The binder covers a mostly helical patch of the regulatory protein RecX from Mariprofundus erugo, where leucines and valines form a nonpolar floor bordered by tyrosines, a histidine and several positively charged side chains. All structures and outcomes here are computed, so each change in binding is a prediction rather than a measurement.

The target sequence is: MAMREYCTVELRGRLIDKGHAADAVTSVLNRLLADGYLSEERFAEVSIRSRVKRGETPRVAAMKARRKGVNETALAIALAEAEASFDADSACRELLSRRDPQGLYRGDSRIWQRHARFLQNKGFNTATILRVMNDTHEQFDN

The first baseline is this 80-residue minibinder: MSEEEKDFRLRVLFFDTFIEEALAGKSRSRPERLLLKNAFEAVKEAGKKVIAAGGSKGVEKEVEEAEKELEEFLRRNENQ

Backbone model:
């Protein structure tokens, strides 16, 4: 539905960089927000969903959207919705399997630590990471 | 700045807003392509009014640049 990578703050910056007057840009963007062509709610939802599909947790996805200046109320709603449908164990296991399909981390502590840090950077908590990485191969076959 | 030039600047701003959204890779719908085409036609018509009022010759170059952006977007997205 909502189709853009830019929140209103980023779009404003790009239009100013193209040489448009800041007050004109603000006026046009406010009108497009009022008309519904632009929506911070739509942007927050799509942004979080896209990042979660790429392996980030909803919390990290929302943090990155917040740094871009996304409306906080829209962001909080989108985050709550994403968290309600997020299965952290399943997502973590799937991401690890893509990164290390042979399970090399089981036999090498340096690989194990590298993957654990990678999963932490994606926003998985320690309990989830330990549960997934200390699990046996049999759950991957189910 | 004349009223014709102010209107032209506004039309270019609307077009640039819509094309930036489209170039972000989010919009591929037929209504969005029509929106872009209509926004470009508004730029072209406003440019004619500036020229008719004795305004800047740089307007023609800006219209050409907008047209090239539109054509590139439409070309890239026709095979979707």
């Amino acid at each position: 539905m909502a189709m853009r990578e830019y929140c209103t703050v980023e779009l404003r910056g790009r239009l100013i960089d193209k040489g448009h007057a800041a007050d004109a840009v603000t006026s046009v963007l406010n009108r497009l927000l009022a008309d519904g062509y632009l929506s911070e709610e739509r942007f927050a939802e799509v942004s979080i969903r896209s990042r979660v599909k790429r392996g980030e947790t909803p919390r990290v996805a929302a943090m990155k959207a917040r740094r871009k200046g996304v409306n906080e109320t829209a962001l909080a709603i989108a985050l709550a919705e994403a968290e309600a449908s997020f299965d952290a164990d399943s997502a973590c296991r799937e991401l690890l399997s893509r990164r290390d399909p042979q399970g090399l981390y089981r036999g090498d502590s340096r690989i194990w630590q590298r993957h654990a840090r990678f999963l932490q950077n994606k926003g998985f908590n320690t309990a989830t990471i330990l549960r997934v990485m200390n699990d046996t191969h049999e759950q991957f076959d189910n | 700045m004349s009223e014709e030039e102010k209107d032209f600047r506004l039309r270019v701003l609307f077009f640039d807003t819509f094309i930036e959204e489209a170039l972000a890779g989010k919009s591929r719908s037929r209504p969005e392509r029509l929106l872009l085409k209509n926004a470009f036609e508004a730029v072209k018509e406003a440019g004619k009014k500036v020229i008719a009022a004795g305004g800047s010759k740089g307007v023609e170059k800006e219209v050409e640049e907008a047209e090239k952006e539109l054509e590139e977007f439409l070309r890239r997205n026709e095979n979707q």

Substitutions are always in the binder, whose first helix supplies most of the interface.

Q: How does L13F/E21Y/E32I fare, with two aromatic rings added to the first helix and an acid removed from the second?

A: It comes out far behind in the prediction. In the baseline, binder L13 nestles among target L15, H20, A24, V25 and V28, E21 forms a salt bridge with target R4, and E32 hydrogen-bonds to target Y37. The mutant has no reliable placement on RecX, and the blame cannot be divided among its substitutions.

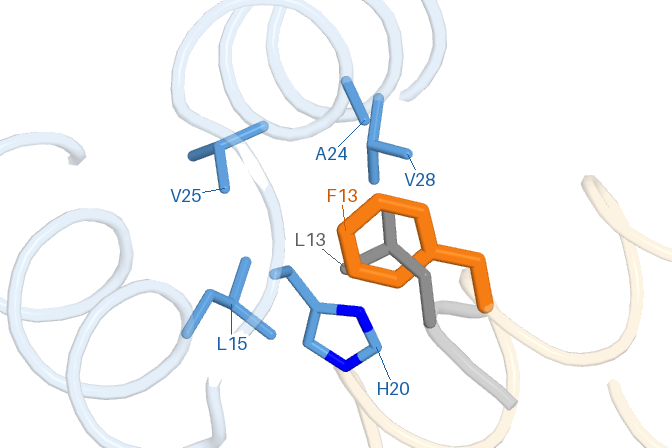
L13F is shown among target L15, H20, A24, V25 and V28, with the old side chain gray, the new one orange and the target's residues blue. Each close-up shows one of several predicted models, with close polar atoms joined by dashes; the discussion ignores those that don't recur across predictions.

Q: What happens with L13Q/E20L/E32F?

A: The prediction puts it far behind, with no dependable bound structure. Glutamine brings a polar amide to the largely nonpolar site of binder L13, while leucine at 20 cannot keep the glutamate's salt bridges to target R14 and K18. Phenylalanine at 32 also gives up the hydrogen bond to target Y37. Any of these could contribute.

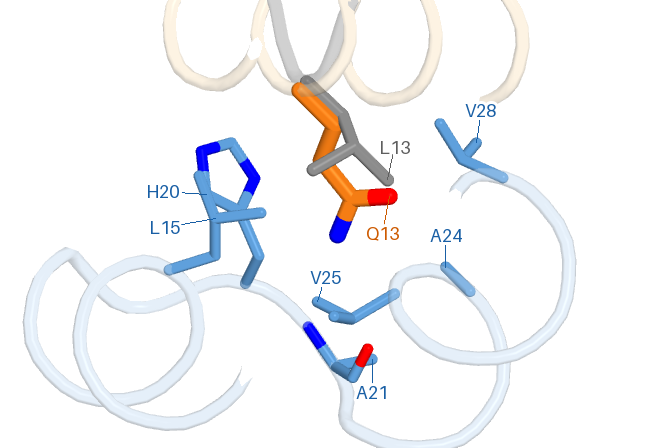
L13Q, laid onto the baseline pose, appears with target L15, H20, V25 and V28.

Q: Suppose the pair is L13F/S27M, one in the first helix and one in the loop after it?

A: This mutant also trails by a wide predicted margin, and its position on the target is uncertain. Binder S27 has no steady contact to lose, so suspicion falls on position 13. Phenylalanine is nonpolar like leucine, but its broad, rigid ring may not fit between target H20 and the nearby valines.

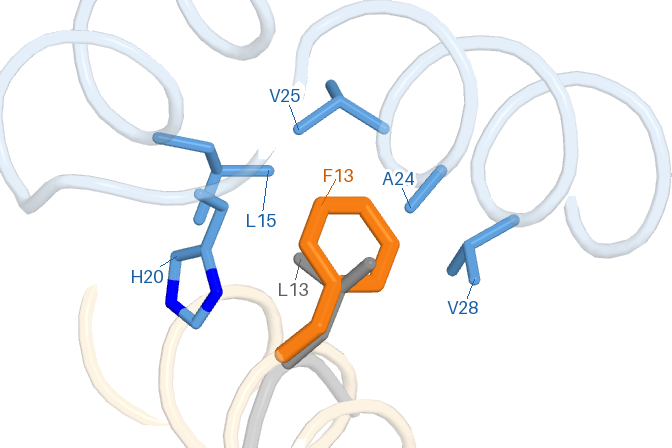
L13F is overlaid on the baseline pose beside target L15, H20, A24, V25 and V28.

Q: And L13R/S27L, at the same two positions?

A: It lands far behind in the prediction. No trustworthy complex emerges, but arginine would bring a long, charged side chain to where leucine meets target L15, V25 and V28. Burying a charge without a partner is usually costly.

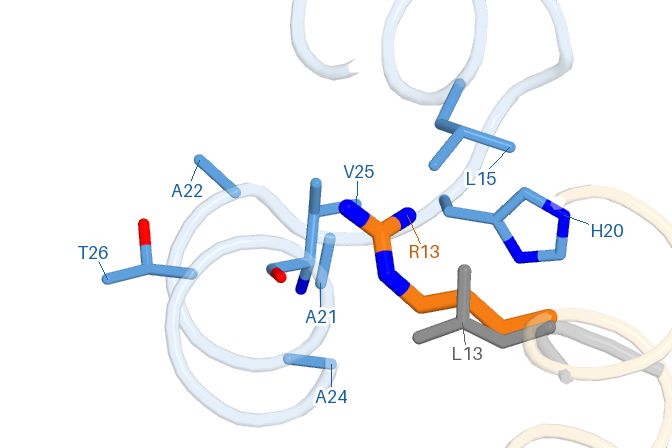
L13R is superimposed on the baseline pose near target L15, H20, A24 and V25.

Q: Where does F14I/D16E/E21Y, entirely within the first helix, end up?

A: Behind the baseline, according to the prediction. Isoleucine at 14 only grazes target V28, on which phenylalanine rests. Glutamate at 16 keeps the salt bridge to target K18 but loses the hydrogen bond to target H20, and binder V12 loses touch with that histidine too. Tyrosine at 21 leaves target R4 and L11 for L38 and F43. The new packing apparently fails to repay the losses.

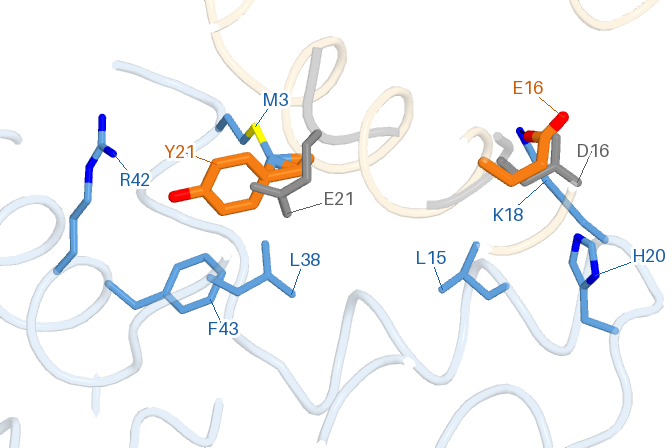
E21Y and D16E are drawn with target K18, H20, L38 and F43.

Q: What about L13Y/K26G/E32D?

A: Predicted binding falls far behind, and no clear docking arrangement remains. Tyrosine puts a large ring in the leucine's place, glycine removes the loop's salt bridge from binder K26 to target E5, and aspartate shortens the acid that reaches target Y37. Their separate costs are unknown.

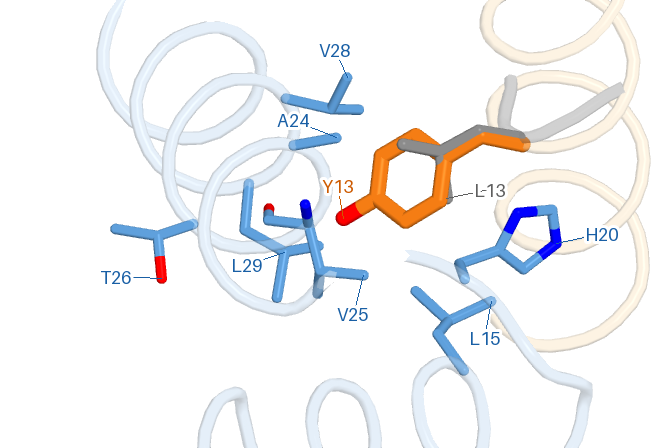
L13Y, placed on the baseline pose, is seen with target L15, H20, V25, V28 and L29.

Q: How does R9Y/L13R compare, changing neighbouring turns of the first helix?

A: It finishes far behind in the prediction, without a credible bound position. Binder R9 only brushes target H20 in the baseline, whereas L13 is surrounded by target side chains. Arginine at 13 is therefore the likelier cause, although it is again accompanied by another change.

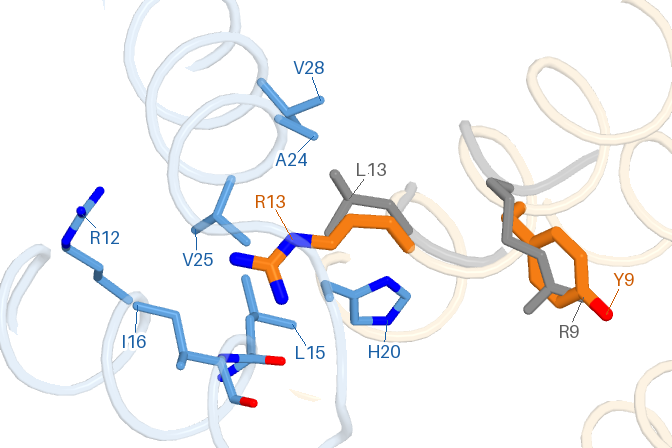
L13R and R9Y are laid onto the baseline pose with target R12, L15, I16, H20 and V25.

Q: What follows from replacing two adjacent glutamates, in E20I/E21Q?

A: This mutant comes out ahead in the prediction and becomes the baseline. Binder E20 touches target L11 and forms salt bridges with R14 and K18; isoleucine instead lies against target Y6, L11, R14 and L15. At 21, glutamine gives up the salt bridge to target R4, keeps L11, and both contacts Y6 and hydrogen-bonds to its backbone. Exposed salt bridges compete with water, so nonpolar burial and a backbone hydrogen bond plausibly offer more. The credit belongs to the pair.

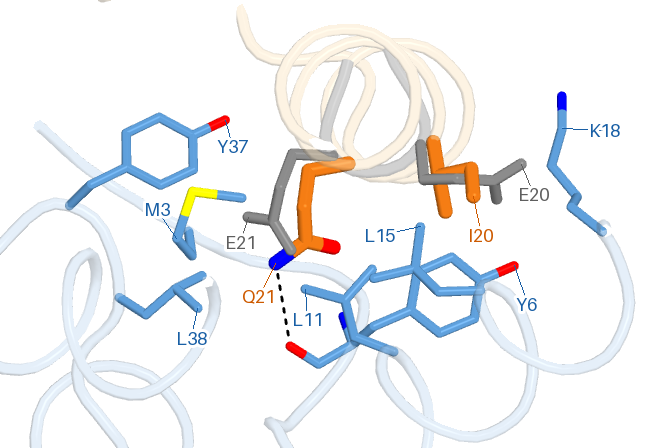
E21Q and E20I appear with target Y6, L11, L15, K18 and Y37.

Q: With I20 and Q21 carried forward, what does I20F/G25S do?

A: It comes out about level in the prediction, so the baseline stays. Phenylalanine keeps the isoleucine's partners and adds target K18. In the loop, where glycine hardly reaches target R4, serine makes a backbone-to-backbone hydrogen bond with it. These extra contacts bring no evident gain, for reasons the structure leaves unclear.

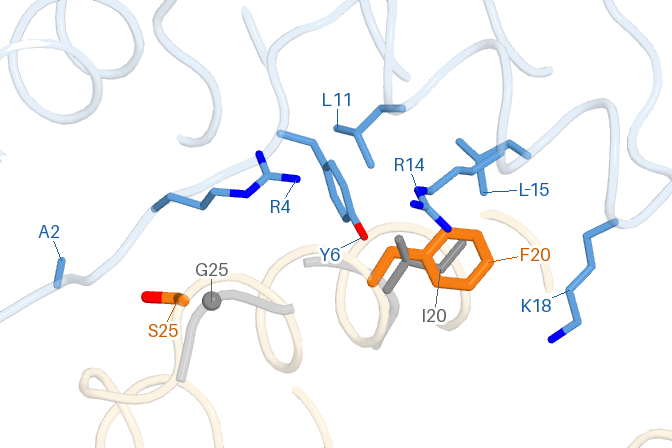
I20F and G25S are shown with target R4, Y6, L11, R14, L15 and K18.

Q: What if one side chain shrinks and another grows, as in F18L/Q21W?

A: The mutant drops far behind in the prediction and cannot be placed with confidence. Binder F18 normally leans on target L32 and Y37, and leucine may not span both. Tryptophan at 21 replaces the amide that bonds to the backbone of target Y6, and its bulk could crowd that site.

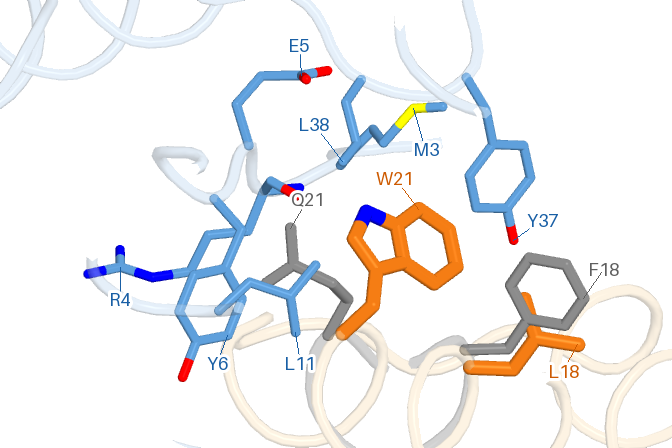
Q21W and F18L are drawn beside target E5, Y6, L11 and Y37.

Q: How do two asparagines fare, in F18N/L35N?

A: They leave the design far behind in predicted binding, with its placement unresolved. Binder F18 and, from the second helix, L35 both cover target Y37, with F18 also reaching target L32. Short polar amides probably make a poor cover for this nonpolar surface.

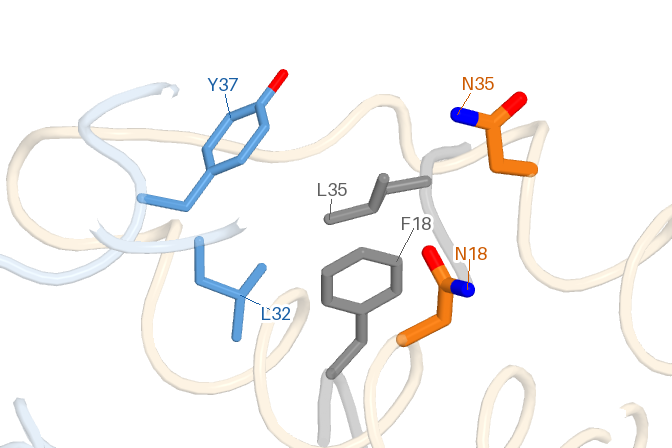
F18N and L35N appear with target L32 and Y37.

Q: What is the result of L13F/D16A/E65D?

A: The prediction ranks it far behind and offers no convincing complex. Besides placing a ring at 13, it removes the aspartate that engages target K18 and H20. Binder E65, in the third helix, has no lasting target contact, making the first two substitutions the likelier causes.

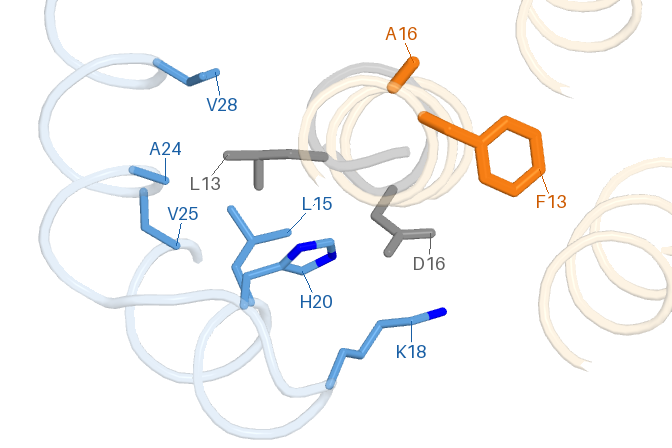
L13F and D16A are overlaid on the baseline pose with target L15, K18, H20, V25 and V28.

Q: And L13I/L35R/E65I, with a substitution in each of three helices?

A: It moves ahead in the prediction, and all three substitutions join the baseline. Isoleucine at 13 retains target H20, A24, V25 and V28 while letting go of L15. Arginine at 35 lies against target Y37 as leucine did, and position 65 still makes no steady contact. These contacts do not explain the gain, but they suggest that the site around 13 accepts a branched nonpolar side chain of leucine's size.

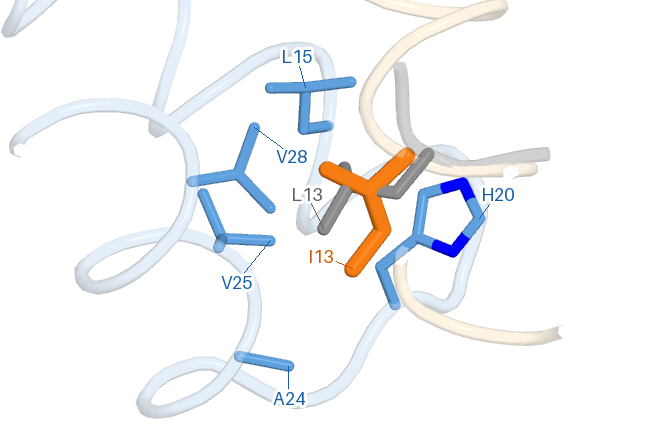
L13I is shown among target L15, H20, A24, V25 and V28.

Q: Against this new baseline, where does F18L/I20F stand?

A: Far behind, in the prediction. Leucine at 18 holds target Y37 but loses L32, while phenylalanine at 20 gains target K18 and loses L11. The effects spread: binder F14 parts from target V28, and binder Q21 no longer rests against target Y6 or Y37. Since I20F is tolerated alongside G25S, F18L is the stronger suspect, though the backgrounds differ.

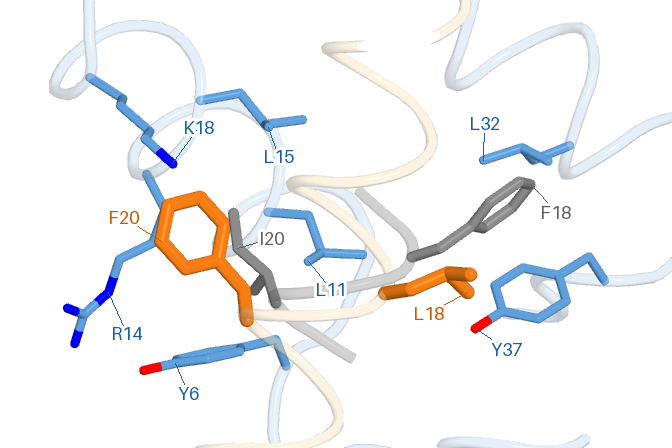
I20F and F18L are seen with target Y6, L11, K18, L32 and Y37.

Q: What comes of redistributing bulk along the first helix with I13A/T17I/I20F?

A: The mutant comes out behind in the prediction. Alanine at 13 retains only target H20, losing A24, V25 and V28. Binder T17 touches target L11 and L32, whereas isoleucine there meets L15, V28, L29 and L32. Phenylalanine at 20 adds target K18. Either the lost packing at 13 or the extra bulk further along could be responsible.

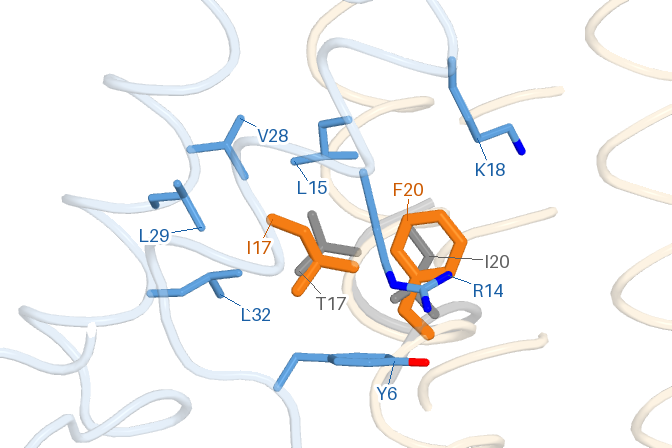
T17I and I20F are drawn with target Y6, L15, K18, V28, L29 and L32.

Q: How does I13M/F18R/R35M do, with two methionines and an arginine in a new place?

A: The prediction leaves it far behind, without a settled position on RecX. Flexible methionine replaces the isoleucine that sits among target H20, A24, V25 and V28, and another replaces the arginine beside target Y37. At 18, a charged side chain takes the place of the ring covering target L32 and Y37. That loss is a likely cause, since every mutant lacking binder F18 trails badly, though none changes it alone.

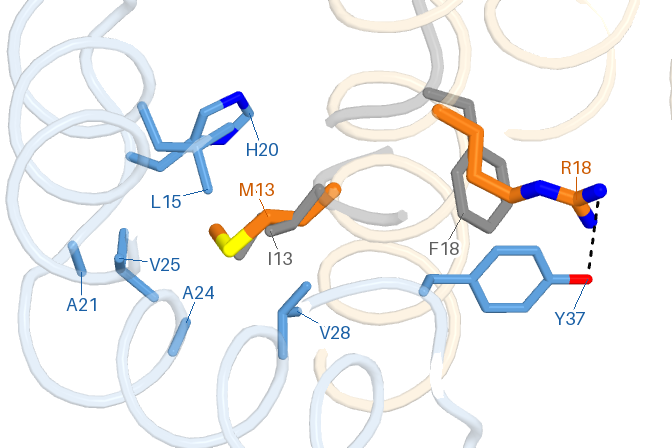
I13M and F18R appear with target L15, H20, A24, V25, V28 and Y37.

Q: What does T17I/I20F give when I13 stays in place?

A: It falls far behind in the prediction, with no reliable bound arrangement. The pair is thus unfavorable even without alanine at 13. Binder T17 and I20 share target L11 as a partner, and enlarging both may crowd the interface in a way that a small residue at 13 partly relieves.

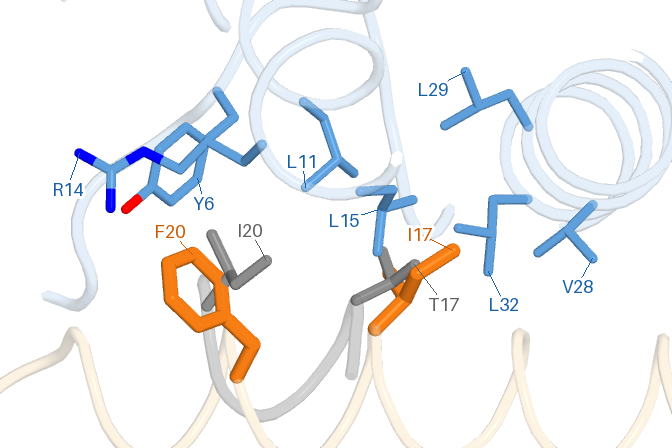
T17I and I20F are shown with target Y6, L11, R14, L15, V28, L29 and L32.

The best design overall carries L13→I/E20→I/E21→Q/L35→R/E65→I. It comes out far ahead of the start in the prediction, with a confidently modelled interface.

Its sequence is: MSEEEKDFRLRVIFFDTFIIQALAGKSRSRPERLRLKNAFEAVKEAGKKVIAAGGSKGVEKEVEIAEKELEEFLRRNENQ

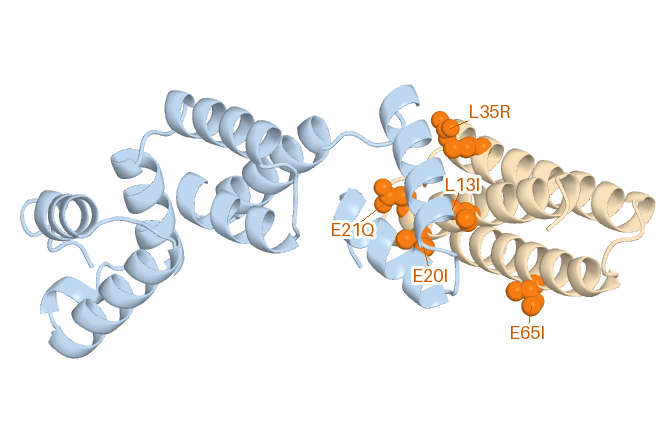
The whole final complex is shown with the target pale blue, the binder pale orange and the side chains that differ from the start as orange spheres.

What, then, does RecX want from a binder? The predictions favor a helix that lays closely fitted side chains along its nonpolar floor: isoleucine or leucine at 13 against target A24, V25 and V28, phenylalanines at 14 and 18 over target V28, L32 and Y37, and a compact threonine at 17. They prefer isoleucine at 20 with glutamine at 21 to two glutamates, the pair covering target Y6 and L11 and bonding to the backbone of Y6.

Around the edge, the favored design keeps binder D16 against target K18 and H20, salt bridges from binder K26 to target E5 and from binder E69 to target K18, and binder R35 along target Y37. The predictions disfavor mutants with an aromatic, polar or charged residue at 13, a replacement for F18, a large ring at 21, or extra bulk at both 17 and 20. Each of these lessons is inferred from substitutions made in combination.